Target, a DUF2605 domain-containing protein from Cyanophyceae: MINPYFPEPDLFSVRLGPLLGDYHYWLSRSRSLLEFEKIDFLDTQQQSDLLGRVHQTLSEVIAARSLFKATYGQIGIELNLLETWHDLVSECWQIMIQLRLGQSN

Starting binder, a nanobody (VHH): EVQLVESGGGLVQPGGSLTLSCAASGSLSRFVLMAWYRQAPGKKRELVAGILGKGGTLYMDSVKGRFTISRDNAKNSVYLQMNSLRAEDTAVYYCAAQDRYSESDRLYWGQGTLVTVSS

Co-folded model of the target and the binder:
């Protein structure tokens, strides 16, 4: 089954722990894809720039998730930071969907 | 080797303010996280605040609204502005950093700076 859009969670109501886990998972998959596959609908600069953003954001999500666990959930992460992470995950998700459409043959 | 040197601790009255500084031996761009921790006598070391590689900040609930973490990349330094200080903020404050290339959440630590909040 192919979903062309990443589901948009309600950031006011979602639990932070599962959300950080989802970001960690999807950014890791995206990093692997961008490191090992040439994405034919992206030029080299576009793919390199996206990989750099994914690397940076994944590092931040991992660090924040580790702190969240170590503090038993007692840290706050600002909504605008979460939105920034979410936008990148959504961008990567759309690329993965487009690739799967091209690979369905 | 990463070196972190804290400064700015001292004695302050309740309700007062202090600014702590942490100077790193190299560029802050190598770190995914820089953070302040504190340890009160007889207590475990606990997180206070963190700043992520792109500038996003994190705070423990107990200090949110009173403490502000910031950085100056040109000076390779991170700061903790502490306002509305309370007796329970008395602790040794440690600067910590997490290398962005590490496979673990291992932290490099400074030596600490003492903050005493007392009337």
């Amino acid at each position: 089954m192919i979903n062309p859009y990443f589901p948009e969670p309600d950031l006011f109501s979602v639990r932070l722990g599962p959300l950080l886990g989802d970001y960690h998972y999807w950014l890791s998959r995206s990093r692997s894809l961008l490191e090992f596959e040439k994405i034919d609908f992206l030029d080299t600069q576009q793919q390199s720039d996206l990989l750099g953003r994914v690397h940076q954001t994944l590092s931040e999500v991992i660090a924040a998730r580790s702190l969240f666990k170590a503090t038993y959930g007692q840290i706050g992460i600002e909504l605008n930071l979460l939105e920034t992470w979410h936008d990148l995950v959504s961008e990567c998700w759309q690329i993965m969907i487009q690739l799967r459409l091209g690979q369905s043959n | 080797e990463v070196q972190l040197v804290e400064s700015g601790g001292g004695l302050v009255q309740p309700g007062g303010s202090l600014t702590l500084s942490c100077a790193a031996s190299g560029s802050l761009s190598r770190f995914v996280l820089m953070a302040w921790y504190r340890q009160a006598p007889g207590k475990k070391r606990e997180l206070v605040a963190g700043i992520l590689g792109k500038g996003g900040t994190l705070y423990m609930d107990s200090v949110k609204g009173r403490f502000t973490i910031s950085r100056d990349n040109a000076k390779n330094s991170v700061y903790l502005q502490m306002n509305s200080l309370r007796a329970e903020d008395t602790a040794v404050y440690y600067c910590a950093a997490q290398d962005r290339y590490s496979e673990s959440d291992r932290l490099y630590w400074g030596q600490g700076t003492l903050v005493t909040v007392s009337s």

The site combines a helical surface of the target, including Gln56, Ser59, Glu60, Ala63, Leu67, Thr71 and Trp85, with a short strand running from Ile75 to Ile77. Numbering is sequential along each chain and follows no antibody scheme, and all mutations are in the binder. Every structure and every effect on binding described here is computed rather than measured.

## Variant 1: Lys54His

Q: What happens when histidine replaces Lys54 in CDR2?

A: Lys54His ranks worse than the starting design. Lysine lies against target Gln56 and Glu60, with a backbone hydrogen bond to Glu60. A rigid ring may fit there less easily, but the variant cannot be placed reliably on the target, so the cause is uncertain.

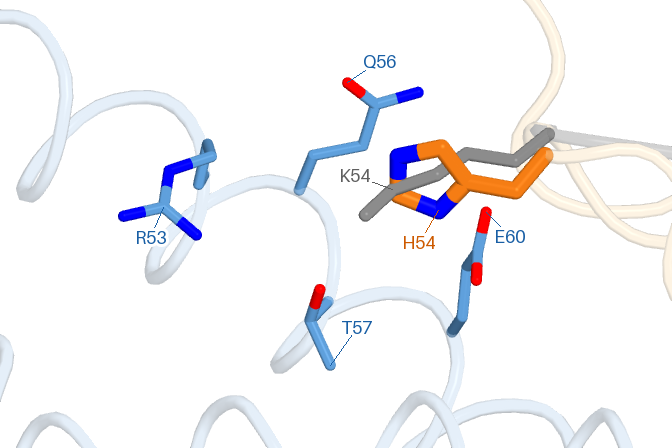
Lys54His near target Arg53, Gln56, Thr57 and Glu60, with the old side chain gray, the new one orange and target residues blue. These views use one predicted model apiece and draw its polar contacts as dashes; a bond that most other predictions lack is treated as absent in the text.

## Variant 2: Asp105Asn

Q: How does removing the charge of Asp105 in CDR3 affect the design?

A: Asp105Asn increases predicted affinity and is carried forward. Aspartate hydrogen-bonds to target Ser66, whereas asparagine only grazes Ile62 and Ser66. These contacts do not explain the gain, though a neutral amide may be easier to withdraw from water.

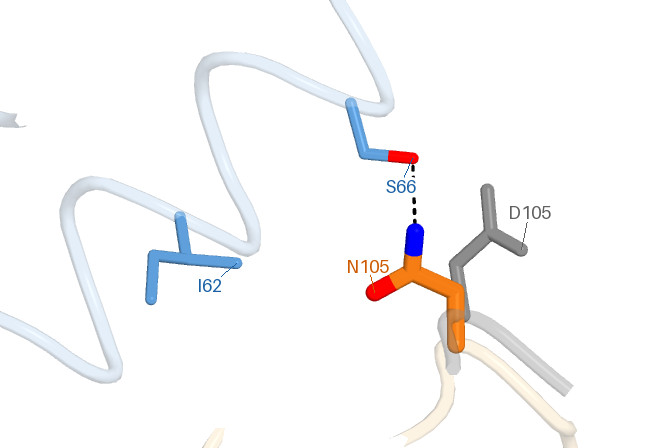
Asp105Asn beside target Ile62 and Ser66.

## Variant 3: Ser29Asp

Q: What does a negative charge do in place of Ser29 in CDR1?

A: Ser29Asp ranks about level with the best design so far, and serine stays. Neither residue keeps a steady contact with the target.

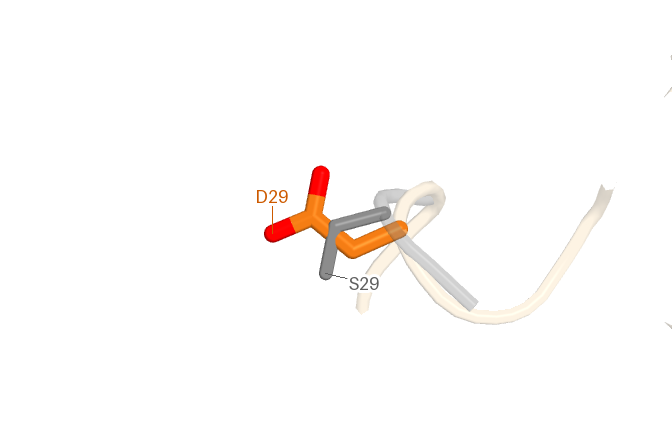
Ser29Asp, with no target residue close enough to draw.

## Variant 4: Val32Tyr

Q: How does tyrosine compare with Val32 in CDR1?

A: Val32Tyr is predicted to bind far more weakly. Valine nestles against target Ser59, Glu60 and Ala63, and the variant has no dependable modelled position. The helix probably lies too close to admit a large ring.

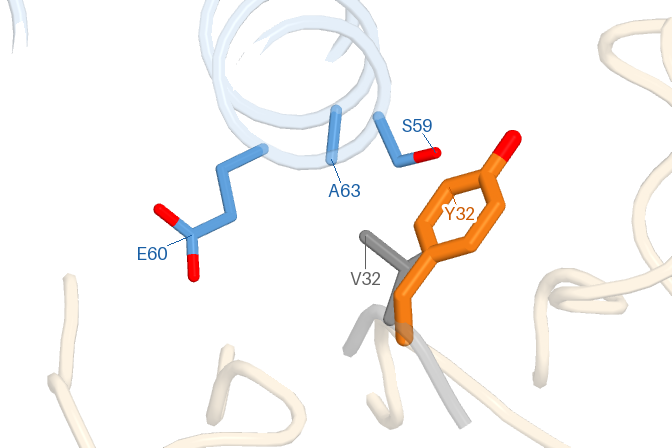
Val32Tyr beside target Ser59, Glu60 and Ala63.

## Variant 5: Arg100Thr

Q: What follows from exchanging Arg100 in CDR3 for threonine?

A: Arg100Thr ranks better and joins Asp105Asn in the best design so far. Arginine's hydrogen bond to target Gln56 gives way to a light touch on Ser59. Confining a long, charged side chain here may cost more than its bond returns.

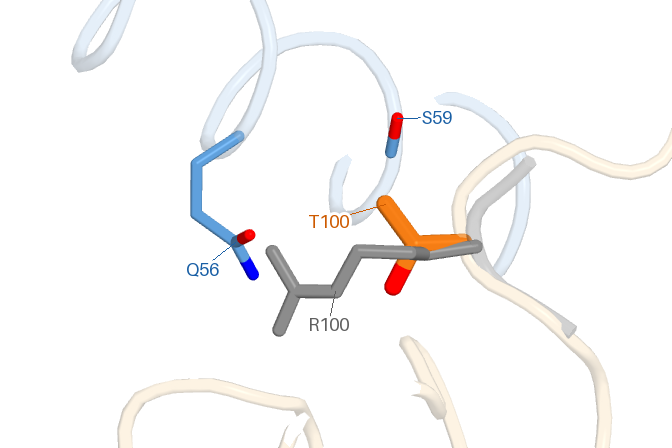
Arg100Thr near target Gln56 and Ser59.

## Variant 6: Thr57Ile

Q: What if the binder's Thr57, in CDR2, becomes a nonpolar isoleucine?

A: Predicted affinity decreases with Thr57Ile. Threonine only brushes target Gly76 and Glu78, while isoleucine presses on Glu78 and binder Leu58 gains contact with target Ala64. The extra packing may not repay crowding a carboxylate with a stiff, hydrophobic group.

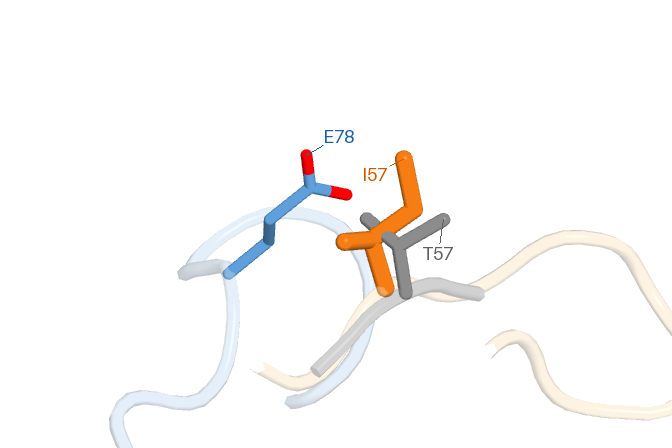
Thr57Ile beside target Glu78.

## Variant 7: Lys54Ser

Q: How does a small serine fare in place of Lys54 in CDR2?

A: Lys54Ser is predicted to strengthen binding and is kept. Lysine's packing against target Gln56 and Glu60 is lost, but the backbone hydrogen bond to Glu60 remains, and the serine side chain now bonds to Glu60 too. A hydroxyl is a good partner for a carboxylate, which plausibly explains the gain.

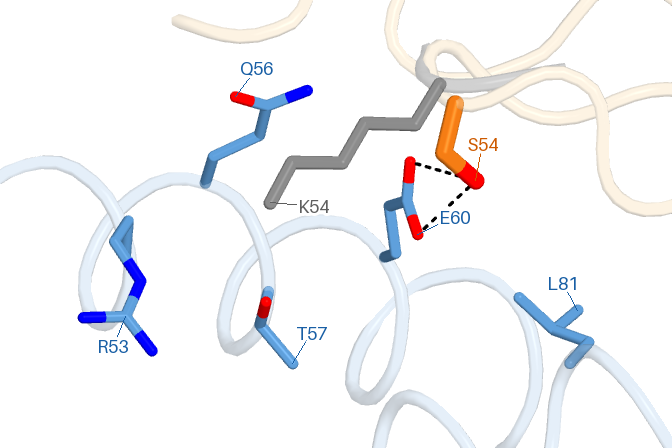
Lys54Ser with target Arg53, Gln56, Thr57, Glu60 and Leu81.

## Variant 8: Thr57Met

Q: What does methionine do in place of the binder's Thr57?

A: Thr57Met leaves predicted affinity about the same and is not kept. In the best design so far, threonine now hydrogen-bonds to target Glu78. Methionine instead skims Gly76, Ile77, Glu78 and Leu81, and its flexible reach may offset the lost bond.

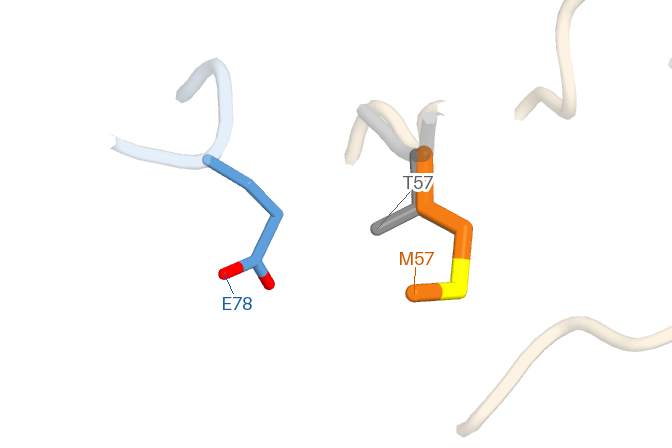
Thr57Met beside target Glu78.

## Variant 9: Ser29Asp

Q: How does aspartate at CDR1 position 29 behave once the binder carries Ser54 and Thr100?

A: Ser29Asp again ranks about the same and is left out. The position still makes no lasting contact, so the charge probably has little to act on.

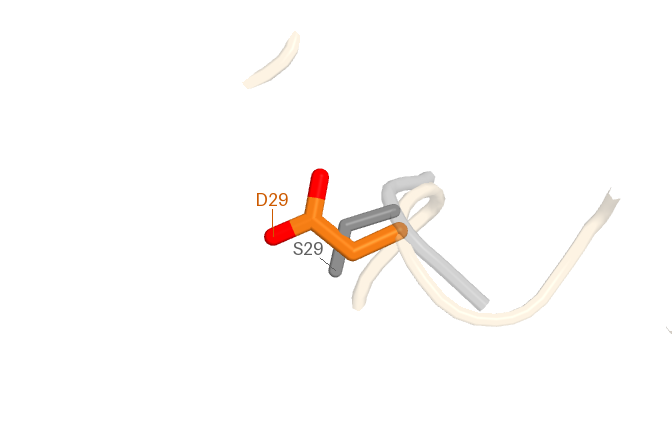
Ser29Asp, with no target residue within drawing range.

## Variant 10: Leu58Tyr

Q: What is the effect of tyrosine in place of Leu58 in CDR2?

A: Leu58Tyr ranks far worse. Leucine makes a hydrophobic contact with target Ile77, and the variant yields no trustworthy arrangement of the complex. Tyrosine may be too large for the space beside the target strand.

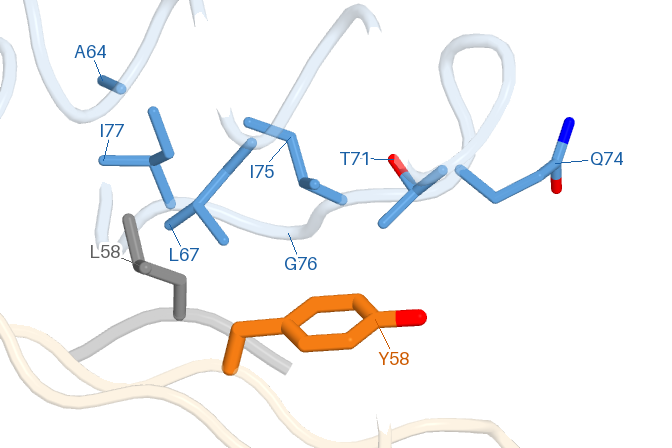
Leu58Tyr among target Ala64, Leu67, Thr71 and Gln74 through Ile77.

## Variant 11: Tyr101Phe

Q: What happens when Tyr101 in CDR3 loses its hydroxyl?

A: Tyr101Phe is predicted to bind about as tightly, and tyrosine stays. Tyrosine rests on target His55, which phenylalanine hardly reaches, suggesting that neither the hydroxyl nor the closer packing adds much.

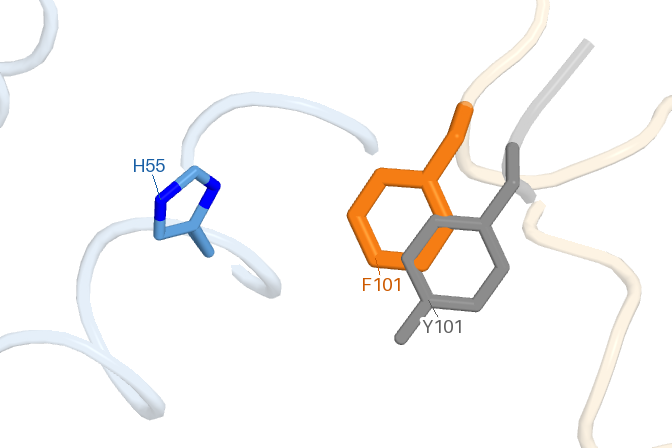
Tyr101Phe beside target His55.

## Variant 12: Thr100Leu

Q: How does leucine compare with Thr100 in CDR3?

A: Thr100Leu makes little difference to the ranking and is not adopted. Threonine only grazes target Ser59, while leucine packs against Gln56 and has a backbone hydrogen bond to Ser59. Added contacts need not increase predicted affinity.

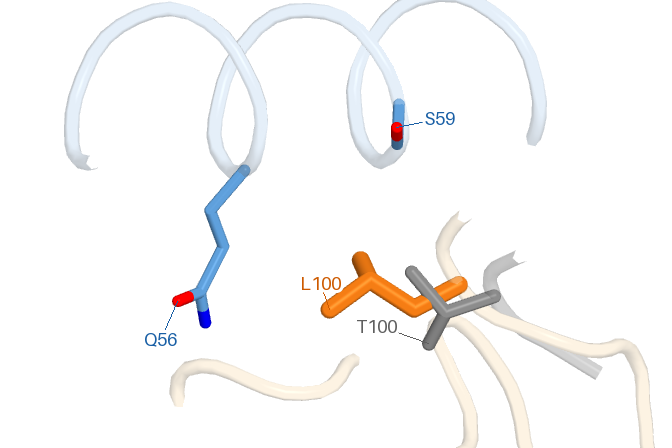
Thr100Leu near target Gln56 and Ser59.

## Variant 13: Leu58Phe

Q: What about phenylalanine, a wholly nonpolar ring, at CDR2 position 58?

A: Leu58Phe is predicted to weaken binding greatly. The ring keeps leucine's contact with target Ile77 and adds Ala64, Leu67 and Ile75. However, the backbone hydrogen bonds from binder Tyr59 to target Gly76 and from binder Asp61 to target Gln74 disappear. The extra bulk seems to pry the backbones apart.

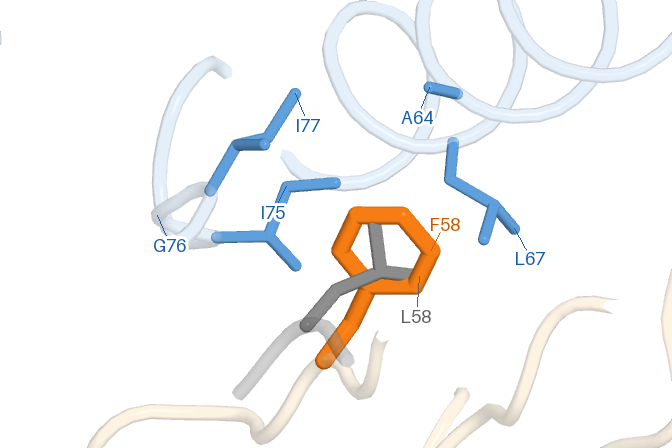
Leu58Phe among target Ala64, Leu67, Ile75, Gly76 and Ile77.

## Variant 14: Leu58Asn

Q: And what if Leu58 becomes asparagine, a polar residue of similar shape?

A: Predicted affinity decreases sharply with Leu58Asn. The variant cannot be positioned with confidence, so its contacts are unknown. An amide is probably a poor substitute for leucine against target Ile77, implying that hydrophobicity matters here as well as size.

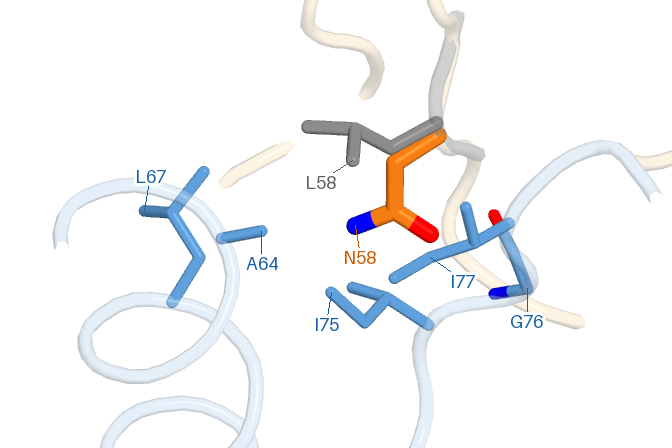
Leu58Asn, laid onto the earlier design's pose, with target Ala64, Leu67, Ile75, Gly76 and Ile77.

## Variant 15: Ser54Tyr

Q: How does tyrosine, which also carries a hydroxyl, compare with Ser54 in CDR2?

A: Ser54Tyr ranks worse. Tyrosine lies against target Gln56 and Glu60 and retains the backbone hydrogen bond, but serine's side-chain bond to Glu60 is gone. The hydroxyl likely needs to sit close to the binder's backbone to meet that carboxylate.

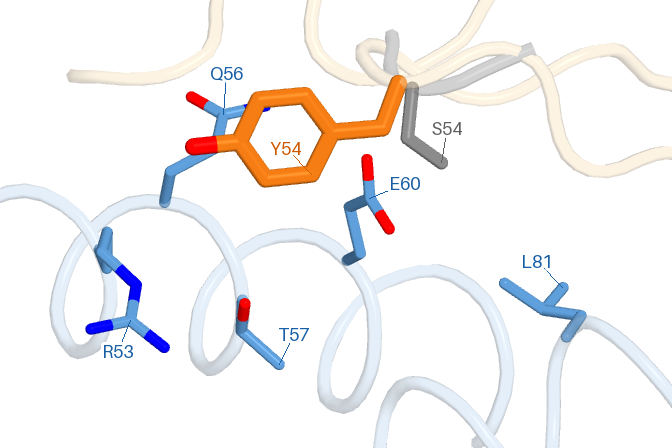
Ser54Tyr with target Arg53, Gln56, Thr57, Glu60 and Leu81.

## Variant 16: Thr100Gln

Q: What does the longer, polar glutamine do at CDR3 position 100?

A: With Thr100Gln, predicted affinity holds about steady, and threonine stays. Glutamine adds a faint contact with target Gln56 to the one with Ser59. Since threonine, leucine and glutamine rank alike, the earlier gain probably comes from removing arginine.

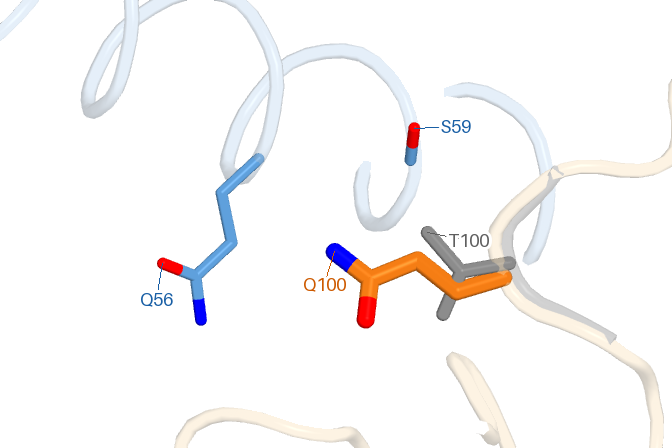
Thr100Gln near target Gln56 and Ser59.

## Variant 17: Tyr101Ser

Q: What if Tyr101 in CDR3 is cut back to serine?

A: Tyr101Ser ranks on a par with the best design so far and is not kept. Packing against target His55 vanishes and no stable contact replaces it, so the ring appears dispensable.

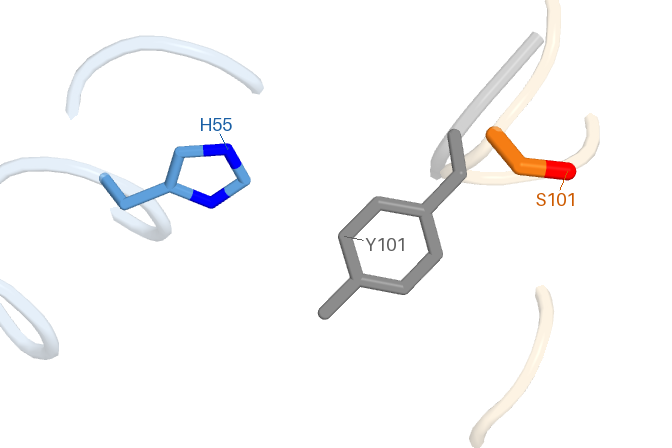
Tyr101Ser near target His55.

## Variant 18: Thr57Tyr

Q: How does an aromatic residue fare in place of the binder's Thr57?

A: Thr57Tyr is predicted to bind more weakly. Tyrosine leans on target Glu78 instead of hydrogen-bonding to it. Like isoleucine, it may hold nonpolar bulk against the charge, which flexible methionine can avoid.

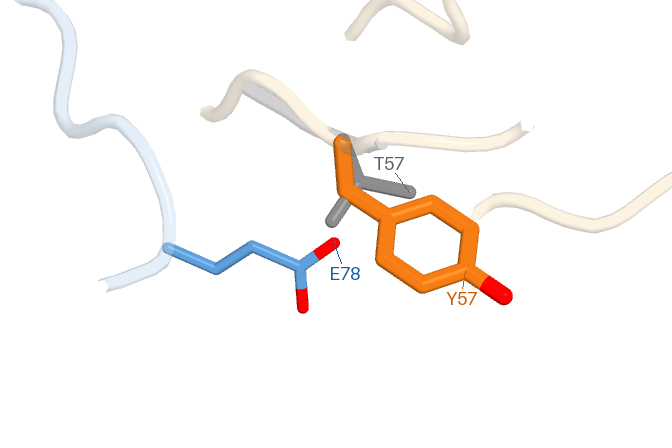
Thr57Tyr beside target Glu78.

## Variant 19: Leu33Tyr

Q: What happens when tyrosine replaces Leu33 in CDR1?

A: Leu33Tyr ranks far worse. Both residues contact target Leu67, but with tyrosine, binder Val32 loses target Ala63 and binder Leu47 loses target Leu67. The larger ring apparently displaces its neighbours from the helix.

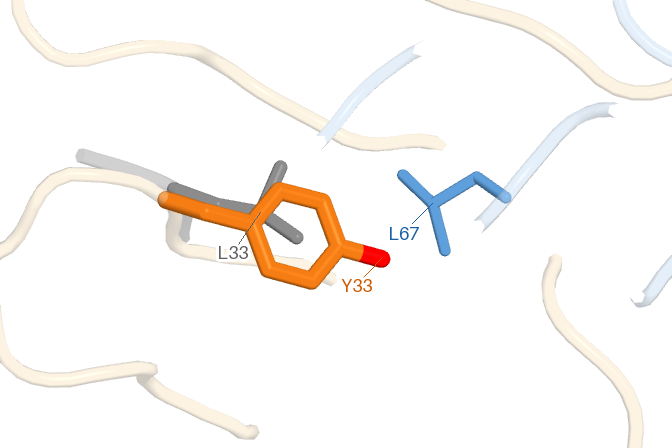
Leu33Tyr beside target Leu67.

## What this target wants

The overall best design carries Lys54Ser, Arg100Thr and Asp105Asn. It ranks far better than the start, and its interface is predicted with confidence.

Final binder: EVQLVESGGGLVQPGGSLTLSCAASGSLSRFVLMAWYRQAPGKKRELVAGILGSGGTLYMDSVKGRFTISRDNAKNSVYLQMNSLRAEDTAVYYCAAQDTYSESNRLYWGQGTLVTVSS

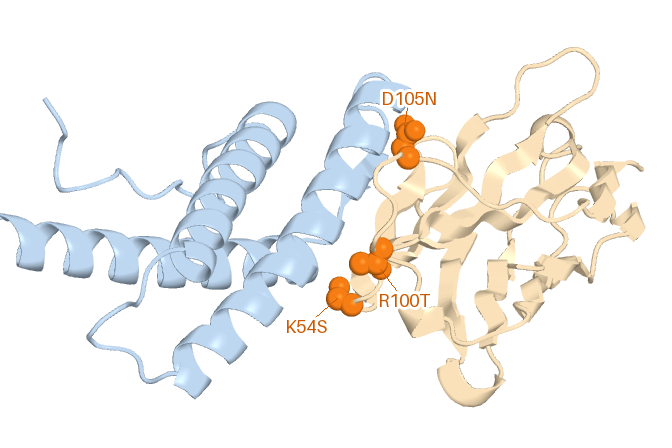
The whole final complex, with the target pale blue, the binder pale orange and the side chains that differ from the start as orange spheres.

The predictions favor compact, aliphatic side chains at the heart of the interface: binder Val32 against target Ser59, Glu60 and Ala63, Leu33 against target Leu67, and Leu58 against target Ile77. Binder Leu47, Leu52 and Met60 extend this packing, although no variant tests them. The backbone pairing of binder Tyr59 and Asp61 with target Gly76 and Gln74 also appears worth preserving.

Facing the target's acidic residues, the predictions favor small hydroxyl side chains: binder Ser54 for Glu60 and binder Thr57 for Glu78, with methionine an equal alternative at 57. In CDR3 they prefer neutral residues at 100 and 105, even at the price of the original hydrogen bonds. Binder positions 29 and 101 tolerate the mutations tried.

The changes to avoid, as modelled, are aromatic rings at binder positions 32, 33 and 58, polar asparagine at 58, histidine or tyrosine at 54, and isoleucine or tyrosine at 57.